# Side-chain replacements in a minibinder against inosine-5'-monophosphate dehydrogenase

Target, inosine-5'-monophosphate dehydrogenase from Euryarchaeota (possibly a single domain): MRSNPKTIDYHATVAHAARKMCSKDPSGSCIVIRDGVAVGIVTEQDINCKVVAQDLRPSEVHVSEIMTSPLITIGTDKTIEDAAHMMIRNRVRRLPITNEKGVVIGIVSVRDIVAVSTEINELMNELMVINRADDIGSGMCSRCGQMSDGLISIDGSLICPDCMEDDRL

Starting binder, 66 residues: SLPPREIMKEAVRLIRKRGYKNEAEIALIAGLLFLVEMGDVDLTEEEFREMFEEALREVEEEERNQ

The predicted pose of the binder on its target:
């Protein structure tokens, strides 16, 4: 969960939003404010897919053109399980958290929920390896703990080339 | 990278391998993993549910044929 979410004016450009996301306290998203009201959310994925991938100039695109709206939020009285259900039902990866006054005071992401459970986080890591099966994997070897850029998945474990030469793998 | 249907199937397979049996619990975990991996996928709620149900059926069938 992230407190003190970044905000940006409804009329601002994507370039402005990107600069806010890359500030000293970086964030993967910004809450879009219009007339003091939270009306949408723009994410790094929105910028990448809807601006960069389309070869558009960020200074010529407004956040309102690419933001997710209407804004779907969750109250502080809800559980992590409630947040997960809302994310799945609404197909959103982030939920702004609102207080009793409706003010956005934080953001919870699907990655935050996955990270709370060691078991779910392990499943996430295994799925990432499968999804990039043809790519040379970089990371930490599950057997020896050394960093490698040649990891492959064996039975859900990431194994470096040196450990693969071991007979007992 | 894999297409959405294959990612869902792989997620369900991994979850089932850990011993999860309850369909609602599997759906929750699979949905979370899918959202992390796929990001901004333009699916309706119905299309999402159908994808999960098909994946679960296929994985369960594979398990019976092992």
């Amino acid at each position: 969960m992230r407190s003190n979410p970044k905000t940006i004016d409804y009329h601002a450009t994507v370039a402005h939003a990107a600069r806010k996301m890359c500030s000293k306290d970086p964030s993967g998203s910004c809450i879009v404010i219009r007339d003091g009201v939270a009306v949408g959310i723009v994410t790094e994925q929105d910028i990448n897919c809807k601006v960069v991938a389309q070869d558009l100039r960020p200074s010529e695109v407004h956040v309102s053109e690419i933001m997710t709206s209407p804004l779907i939020t969750i109250g502080t009285d809800k559980t992590i399980e409630d947040a997960a259900h809302m994310m799945i039902r609404n197909r959103v990866r982030r939920l702004p958290i609102t207080n009793e006054k409706g003010v956005v005071i934080g953001i919870v992401s699907v990655r935050d929920i996955v990270a709370v459970s060691t078991e779910i986080n392990e499943l996430m890591n295994e799925l990432m390896v499968i999804n990039r099966a043809d790519d040379i994997g970089s990371g930490m070897c599950s057997r020896c703990g050394q960093m490698s850029d040649g990891l492959i998945s064996i039975d859900g474990s990431l194994i470096c080339p040196d450990c693969m030469e071991d007979d007992r793998l | 990278s894999l297409p959405p249907r294959e990612i869902m199937k792989e997620a369900v397979r991994l979850i089932r391998k850990r011993g999860y049996k309850n369909e609602a619990e599997i759906a929750l975990i699979a949905g979370l993993l899918f959202l992390v991996e796929m990001g901004d996928v333009d699916l309706t709620e119905e299309e999402f549910r159908e994808m999960f149900e098909e994946a679960l059926r296929e994985v369960e069938e594979e398990e019976r044929n092992q």

The site was largely helical and hydrophobic. Binder helix 1 lay along target L123, L127 and I130, while helix 2 covered target A84, I88, V110, I120 and M124. Charged residues bordered this surface, including target R89, R91, E119, E122 and E126.

All structures, and all judgments of stronger, weaker or unchanged binding, came from computation rather than measurement. Each mutant was built on and compared with the incumbent, the best design up to that point. Residues below belong to the binder unless labelled as the target's.

## 1. I7M/E45Q

Following I7M/E45Q, the binder was predicted to bind far less tightly, and no reliable complex emerged. I7 in helix 1 had rested on target L127 and N131, and E45 in helix 3 had formed a salt bridge with target R89. Glutamine lacks the charge for that bridge, but either replacement could have been responsible.

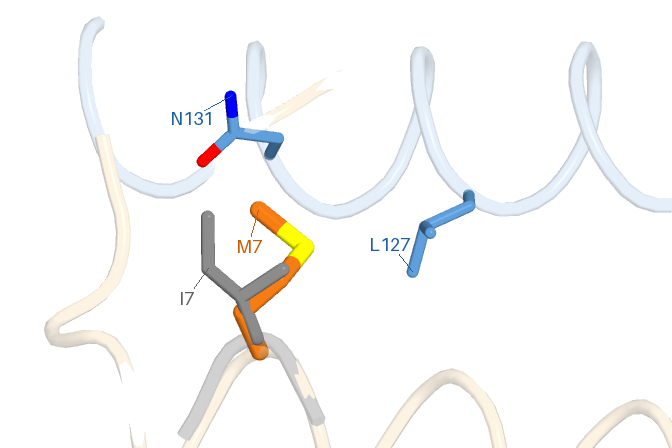
I7M beside target L127 and N131, with the old side chain gray, the new one orange and target residues blue. These views use one predicted model apiece and draw its polar contacts as dashes; the text follows the consensus of the predictions, so the two can differ.

## 2. L2F/E37R

The computed verdict on L2F/E37R was a loss in affinity. Near the N-terminus, F2 touched target I130 and N131 but lacked leucine's backbone hydrogen bond to the latter. In helix 2, R37 kept the hydrogen bond to target N131 and traded target M124 for L127. The missing backbone bond or the charge reversal may have been costly.

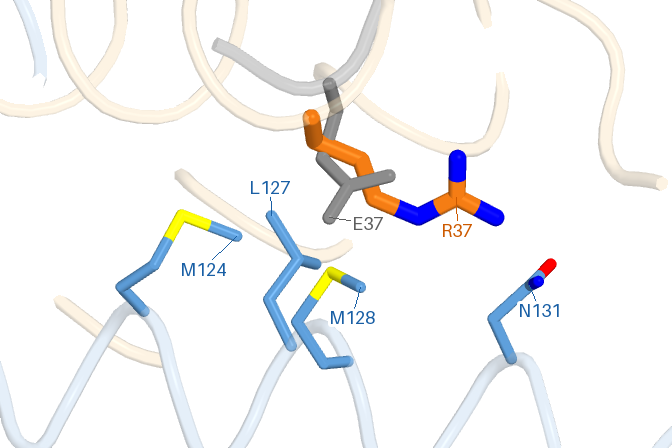
E37R with target M124, L127, M128 and N131.

## 3. L35M/D40Y

Binding computed for L35M/D40Y was essentially unaltered. In helix 2, M35 retained target M87, I88 and R91 and also reached V92, R93 and V110. Loop residue Y40 removed a like charge near target D46 but lost the backbone hydrogen bond to target Q45. Gains and losses may have cancelled, and the incumbent stayed.

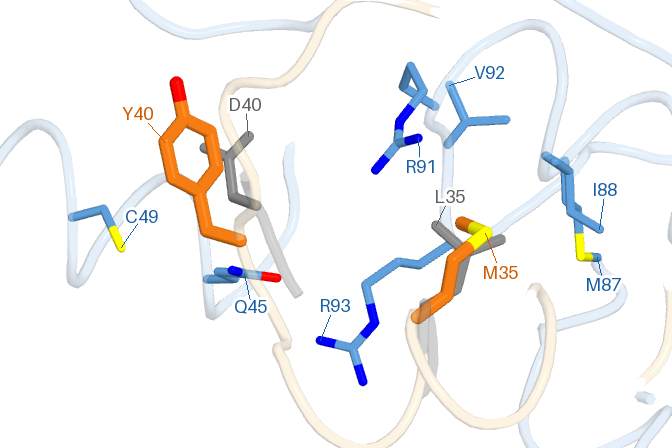
L35M/D40Y with target Q45, M87, I88, R91, V92 and R93.

## 4. L2F/E45I

Predicted binding by L2F/E45I fell far behind the incumbent's, with no dependable placement on the target. L2F had still allowed a complex in mutant 2, whereas both mutants lacking E45 gave none. This suggested, without isolating it, a need for the acid opposite target R89.

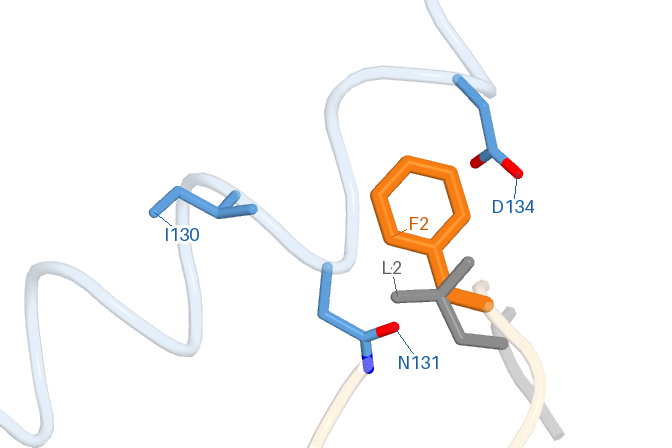
L2F with target I130, N131 and D134.

## 5. R18K/L28F

R18K/L28F enhanced predicted binding and became the incumbent. In helix 1, K18 kept the salt bridge to target E122 and the contact with L123, giving up arginine's bridges to target E119 and E126. In helix 2, F28 covered target A84, H85 and I88 as leucine had, perhaps more fully. D40 and V41 also gained hydrogen bonds to the backbone of target R93 and R91, respectively. Neither replacement could be credited alone.

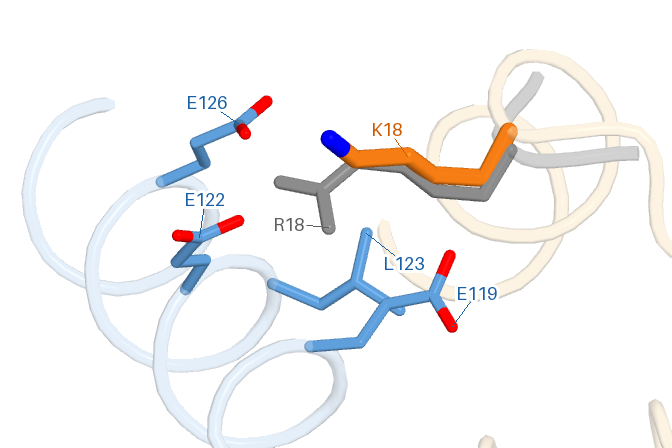
R18K with target E119, E122, L123 and E126.

## 6. L2K/F28I

With L2K/F28I, recognition of the target was expected to deteriorate. K2 formed a salt bridge with target D134 but lost the backbone hydrogen bond to target N131. The smaller, branched I28 no longer reached target A84, and V41 lost its backbone bond to target R91. The new charge pair apparently did not offset these losses.

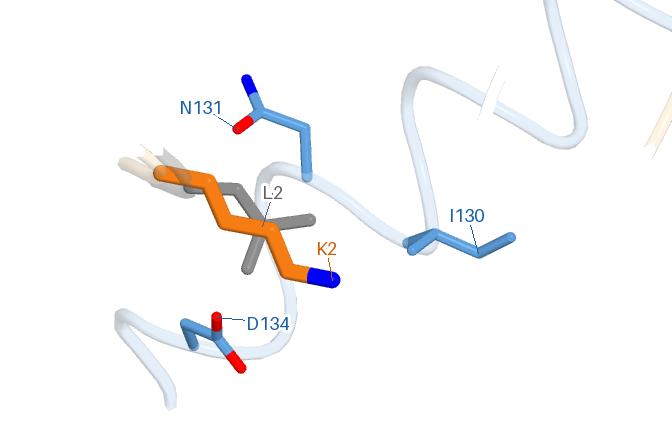
L2K with target I130, N131 and D134.

## 7. E37Q/V41A

The modelled complex with E37Q/V41A bound less tightly. Q37 preserved the hydrogen bond to target N131 and the contact with M128, adding target L127. In the loop after helix 2, A41 lost both valine's packing and its backbone bond with target R91. Loosening of this loop was a plausible cause, although the lost charge at position 37 could also have mattered.

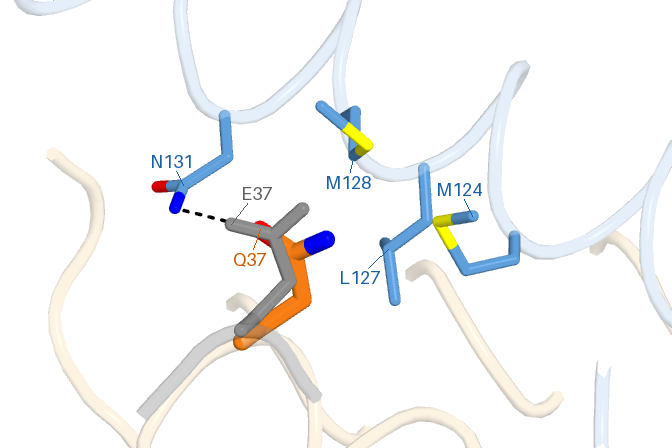
E37Q with target M124, L127, M128 and N131.

## 8. I7M/I29T

A drop in affinity was predicted for I7M/I29T. M7 met the same target residues as isoleucine, L127 and N131. In helix 2, I29 had packed against target I120, which the smaller, polar threonine only grazed, and L32 lost target V110. The contacts pointed toward poorer hydrophobic packing around position 29.

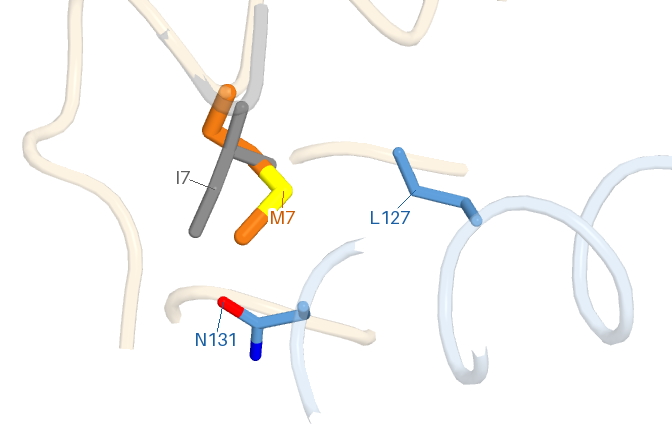
I7M with target L127 and N131.

## 9. I29L/T44Y

Computation gave much weaker binding for I29L/T44Y and no credible complex. Leucine kept the hydrophobic character facing target I120 but changed the branching, while tyrosine added bulk at a loop position that had only brushed target R91. Without a trustworthy structure, the cause remained unresolved.

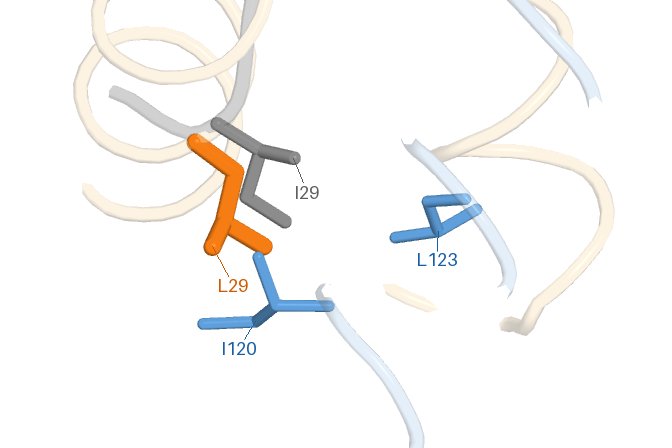
I29L with target I120 and L123.

## 10. G31L/L33Y

G31L/L33Y trailed the incumbent by a wide margin in predicted binding. In helix 2, L31 pressed on target A84, H85 and I88, where glycine had made little contact, and Y33 exchanged target L123 for L127. The binder shifted, and I7 left target L127. The larger side chains probably displaced the helices from a close fit.

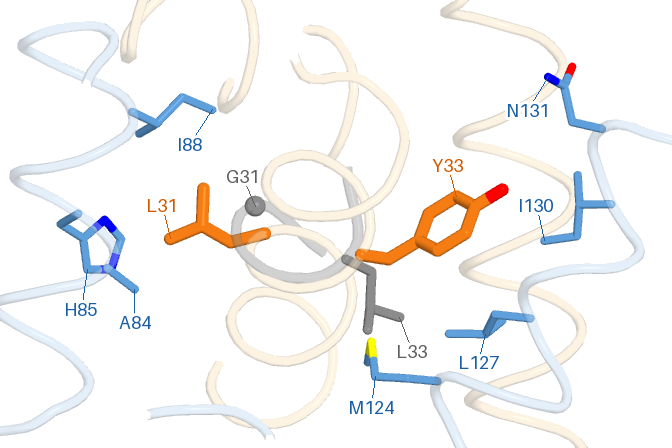
G31L/L33Y with target A84, H85, I88, M124 and L127.

## 11. K9R/V36G

Predicted binding was strengthened by K9R/V36G, which was carried forward as the incumbent. Position 9 in helix 1 had no persistent target contact before or after. In helix 2, V36 had packed on target V110, R111 and M124, which glycine only skimmed, and neighbouring E37 gained a salt bridge to target R111. Removing valine may have made room for this pairing, though a contribution from R9 was not excluded.

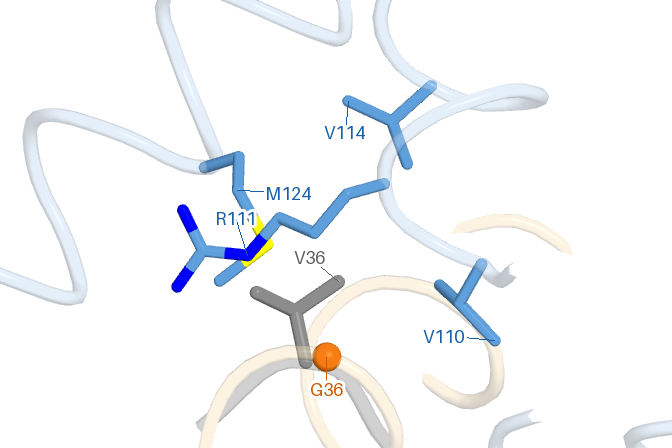
V36G with target V110, R111, V114 and M124.

## 12. M38T/T44D

Recognition was computed to worsen with M38T/T44D. M38, at the end of helix 2, had lightly touched target Q45, and threonine made no lasting contact. D44 stayed marginal to target R91, forming no salt bridge, while L35 lost target V110. These small changes did not clearly explain the result.

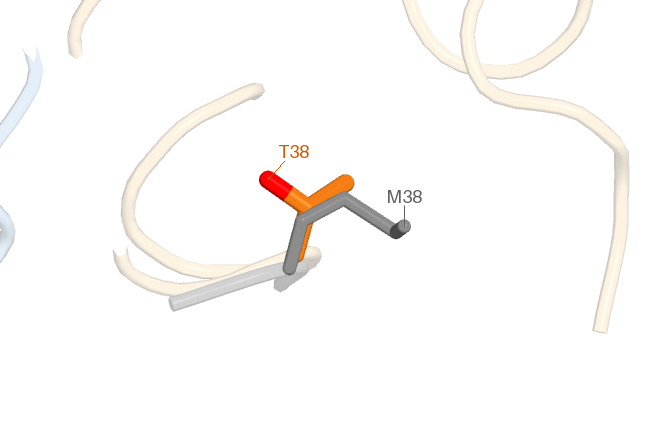
M38T, with no target residue close enough to be drawn.

## 13. Y20K/F28T

Following Y20K/F28T, the binder was predicted to bind about as tightly as the incumbent, which was retained. Loop residue K20 lost tyrosine's hydrogen bond and packing with target E119, and T28 kept only target I88. F48 gained target I88, and S1 a backbone bond to target D134, possibly in compensation. Neither aromatic ring appeared indispensable.

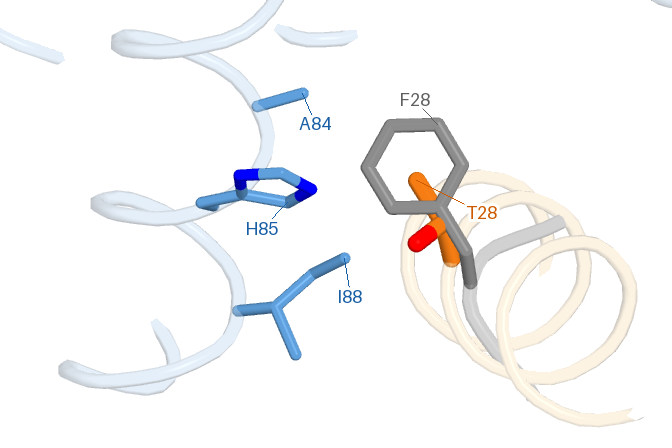
F28T with target A84, H85 and I88.

## 14. S1R/G39E

The prediction for S1R/G39E was a large loss in affinity. R1 kept the backbone bond to target D135 and added a salt bridge, but lay near the like-charged target R132. E39 engaged target Q45 and R93, which glycine had barely approached, while L35 and D40 lost target V92. Charge repulsion or a distorted loop may have outweighed the new contacts.

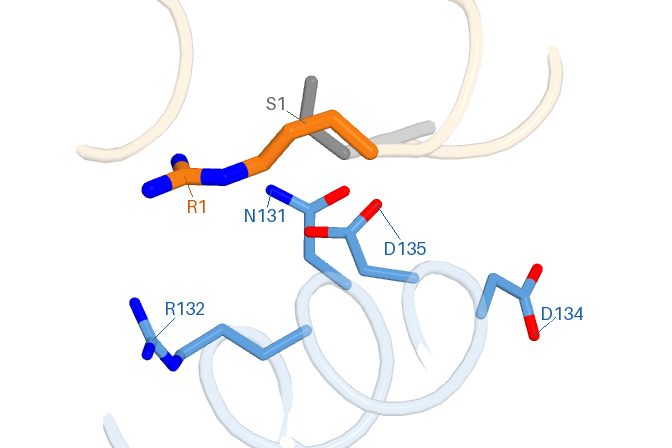
S1R with target N131, R132, D134 and D135.

## 15. L33I/G39S

Much weaker binding was computed for L33I/G39S. I33 retained target L123 and M124 and added L127, while S39, like glycine, hardly met the target. The bridge from E37 to target R111 disappeared, and L35 and D40 again lost target V92. That recurrence suggested the loop needed glycine's backbone freedom, although isoleucine's branching might also have disturbed helix 2.

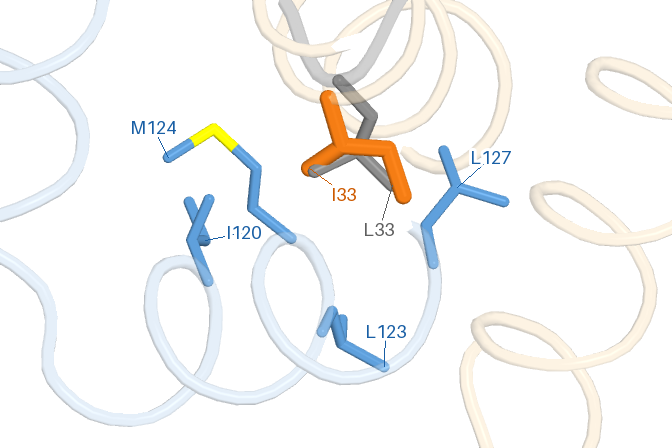
L33I with target I120, L123, M124 and L127.

## 16. I15Y/F48L

Modelled binding by I15Y/F48L was far poorer than the incumbent's. Position 15 in helix 1 remained at the fringe of target L123, whereas L48 in helix 3 lost phenylalanine's contact with target R91. The binder moved, taking F28 and L32 off target A84. Either replacement might have altered the packing between the binder's own helices.

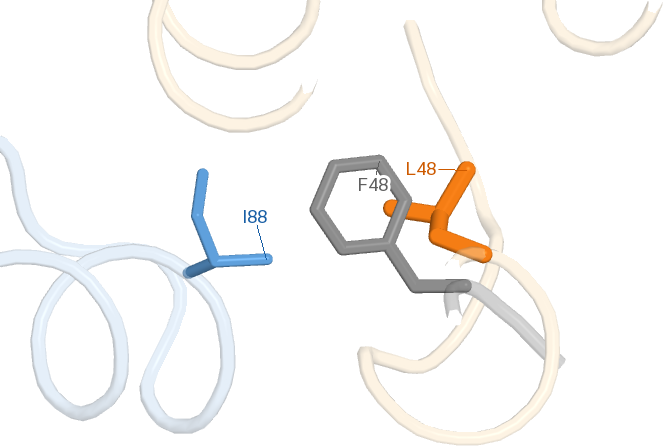
F48L with target I88, the old binder overlaid on the new pose.

## 17. K18R/L32F

K18R/L32F sharply diminished predicted binding and yielded no convincing complex. Position 18 faced target E122 and L123, and arginine had been accommodated there in the starting design. Suspicion therefore fell on helix 2, where L32 had nestled among target A84, I88 and V110 and a rigid ring was probably too large.

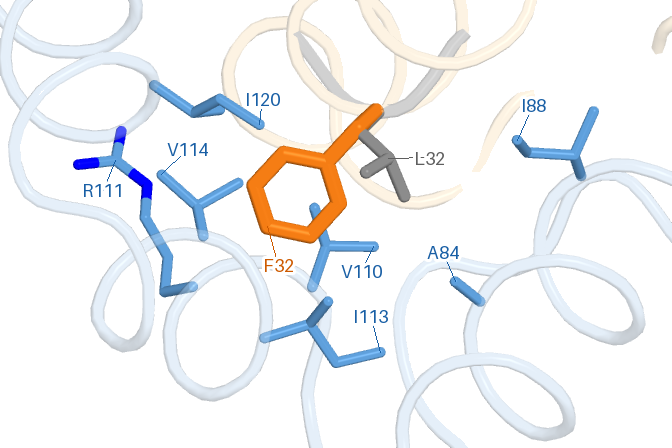
L32F, overlaid on the earlier design's pose, with target A84, I88, V110 and I113.

## 18. K18R/F28M

With K18R/F28M, recognition was expected to continue much as before, and the incumbent stood. R18 restored salt bridges to target E119 and E126, while M28 held target H85 and I88 but not A84. E37 lost its bridge to target R111. Arginine was thus tolerated, which further implicated L32F in mutant 17.

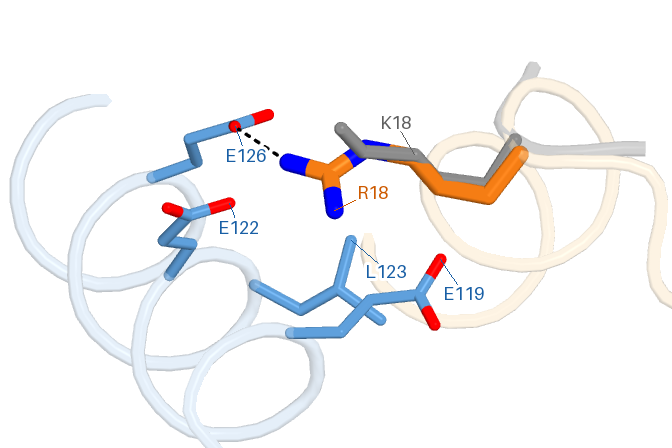
K18R with target E119, E122, L123 and E126.

## Final design

The best design was mutant 11, carrying K9R/R18K/L28F/V36G. It had a confidently modelled interface and was predicted to bind far better than the starting binder.

Final sequence: SLPPREIMREAVRLIRKKGYKNEAEIAFIAGLLFLGEMGDVDLTEEEFREMFEEALREVEEEERNQ

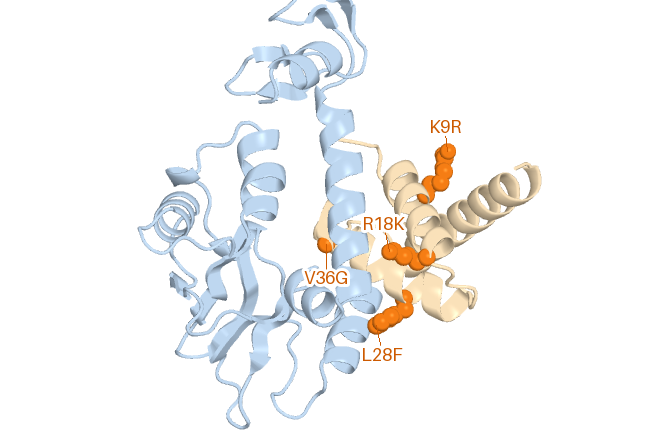
The final complex, with the target pale blue, the binder pale orange and side chains that differ from the start as orange spheres.

## What the target favored

Because replacements came in pairs, preferences at single positions remained inferences. The predictions favored a closely fitted aliphatic core: I7, A11 and L14 against target L127, I29 against target I120, L33 against target L123 and M124, and L32 and L35 around target I88 and V110. Position 28 was more permissive, with phenylalanine, methionine and threonine all appearing in designs of similar predicted affinity.

At the rim, the predictions favored lysine or arginine at position 18 opposite target E122, glutamate at 37 near target R111 and N131, and probably glutamate at 45, which initially paired with target R89. The best design also anchored L2 to target N131 and D134, and V41 and L43 to target R91, through backbone hydrogen bonds, with F48 resting on target R91.

The predictions favored glycine at 31 and 39, and glycine at 36 in combination with R9. They argued against added bulk at 31 to 33, a small polar residue at 29, trimming V41 or F48, and adding contacts or charge pairs at the expense of the existing fit.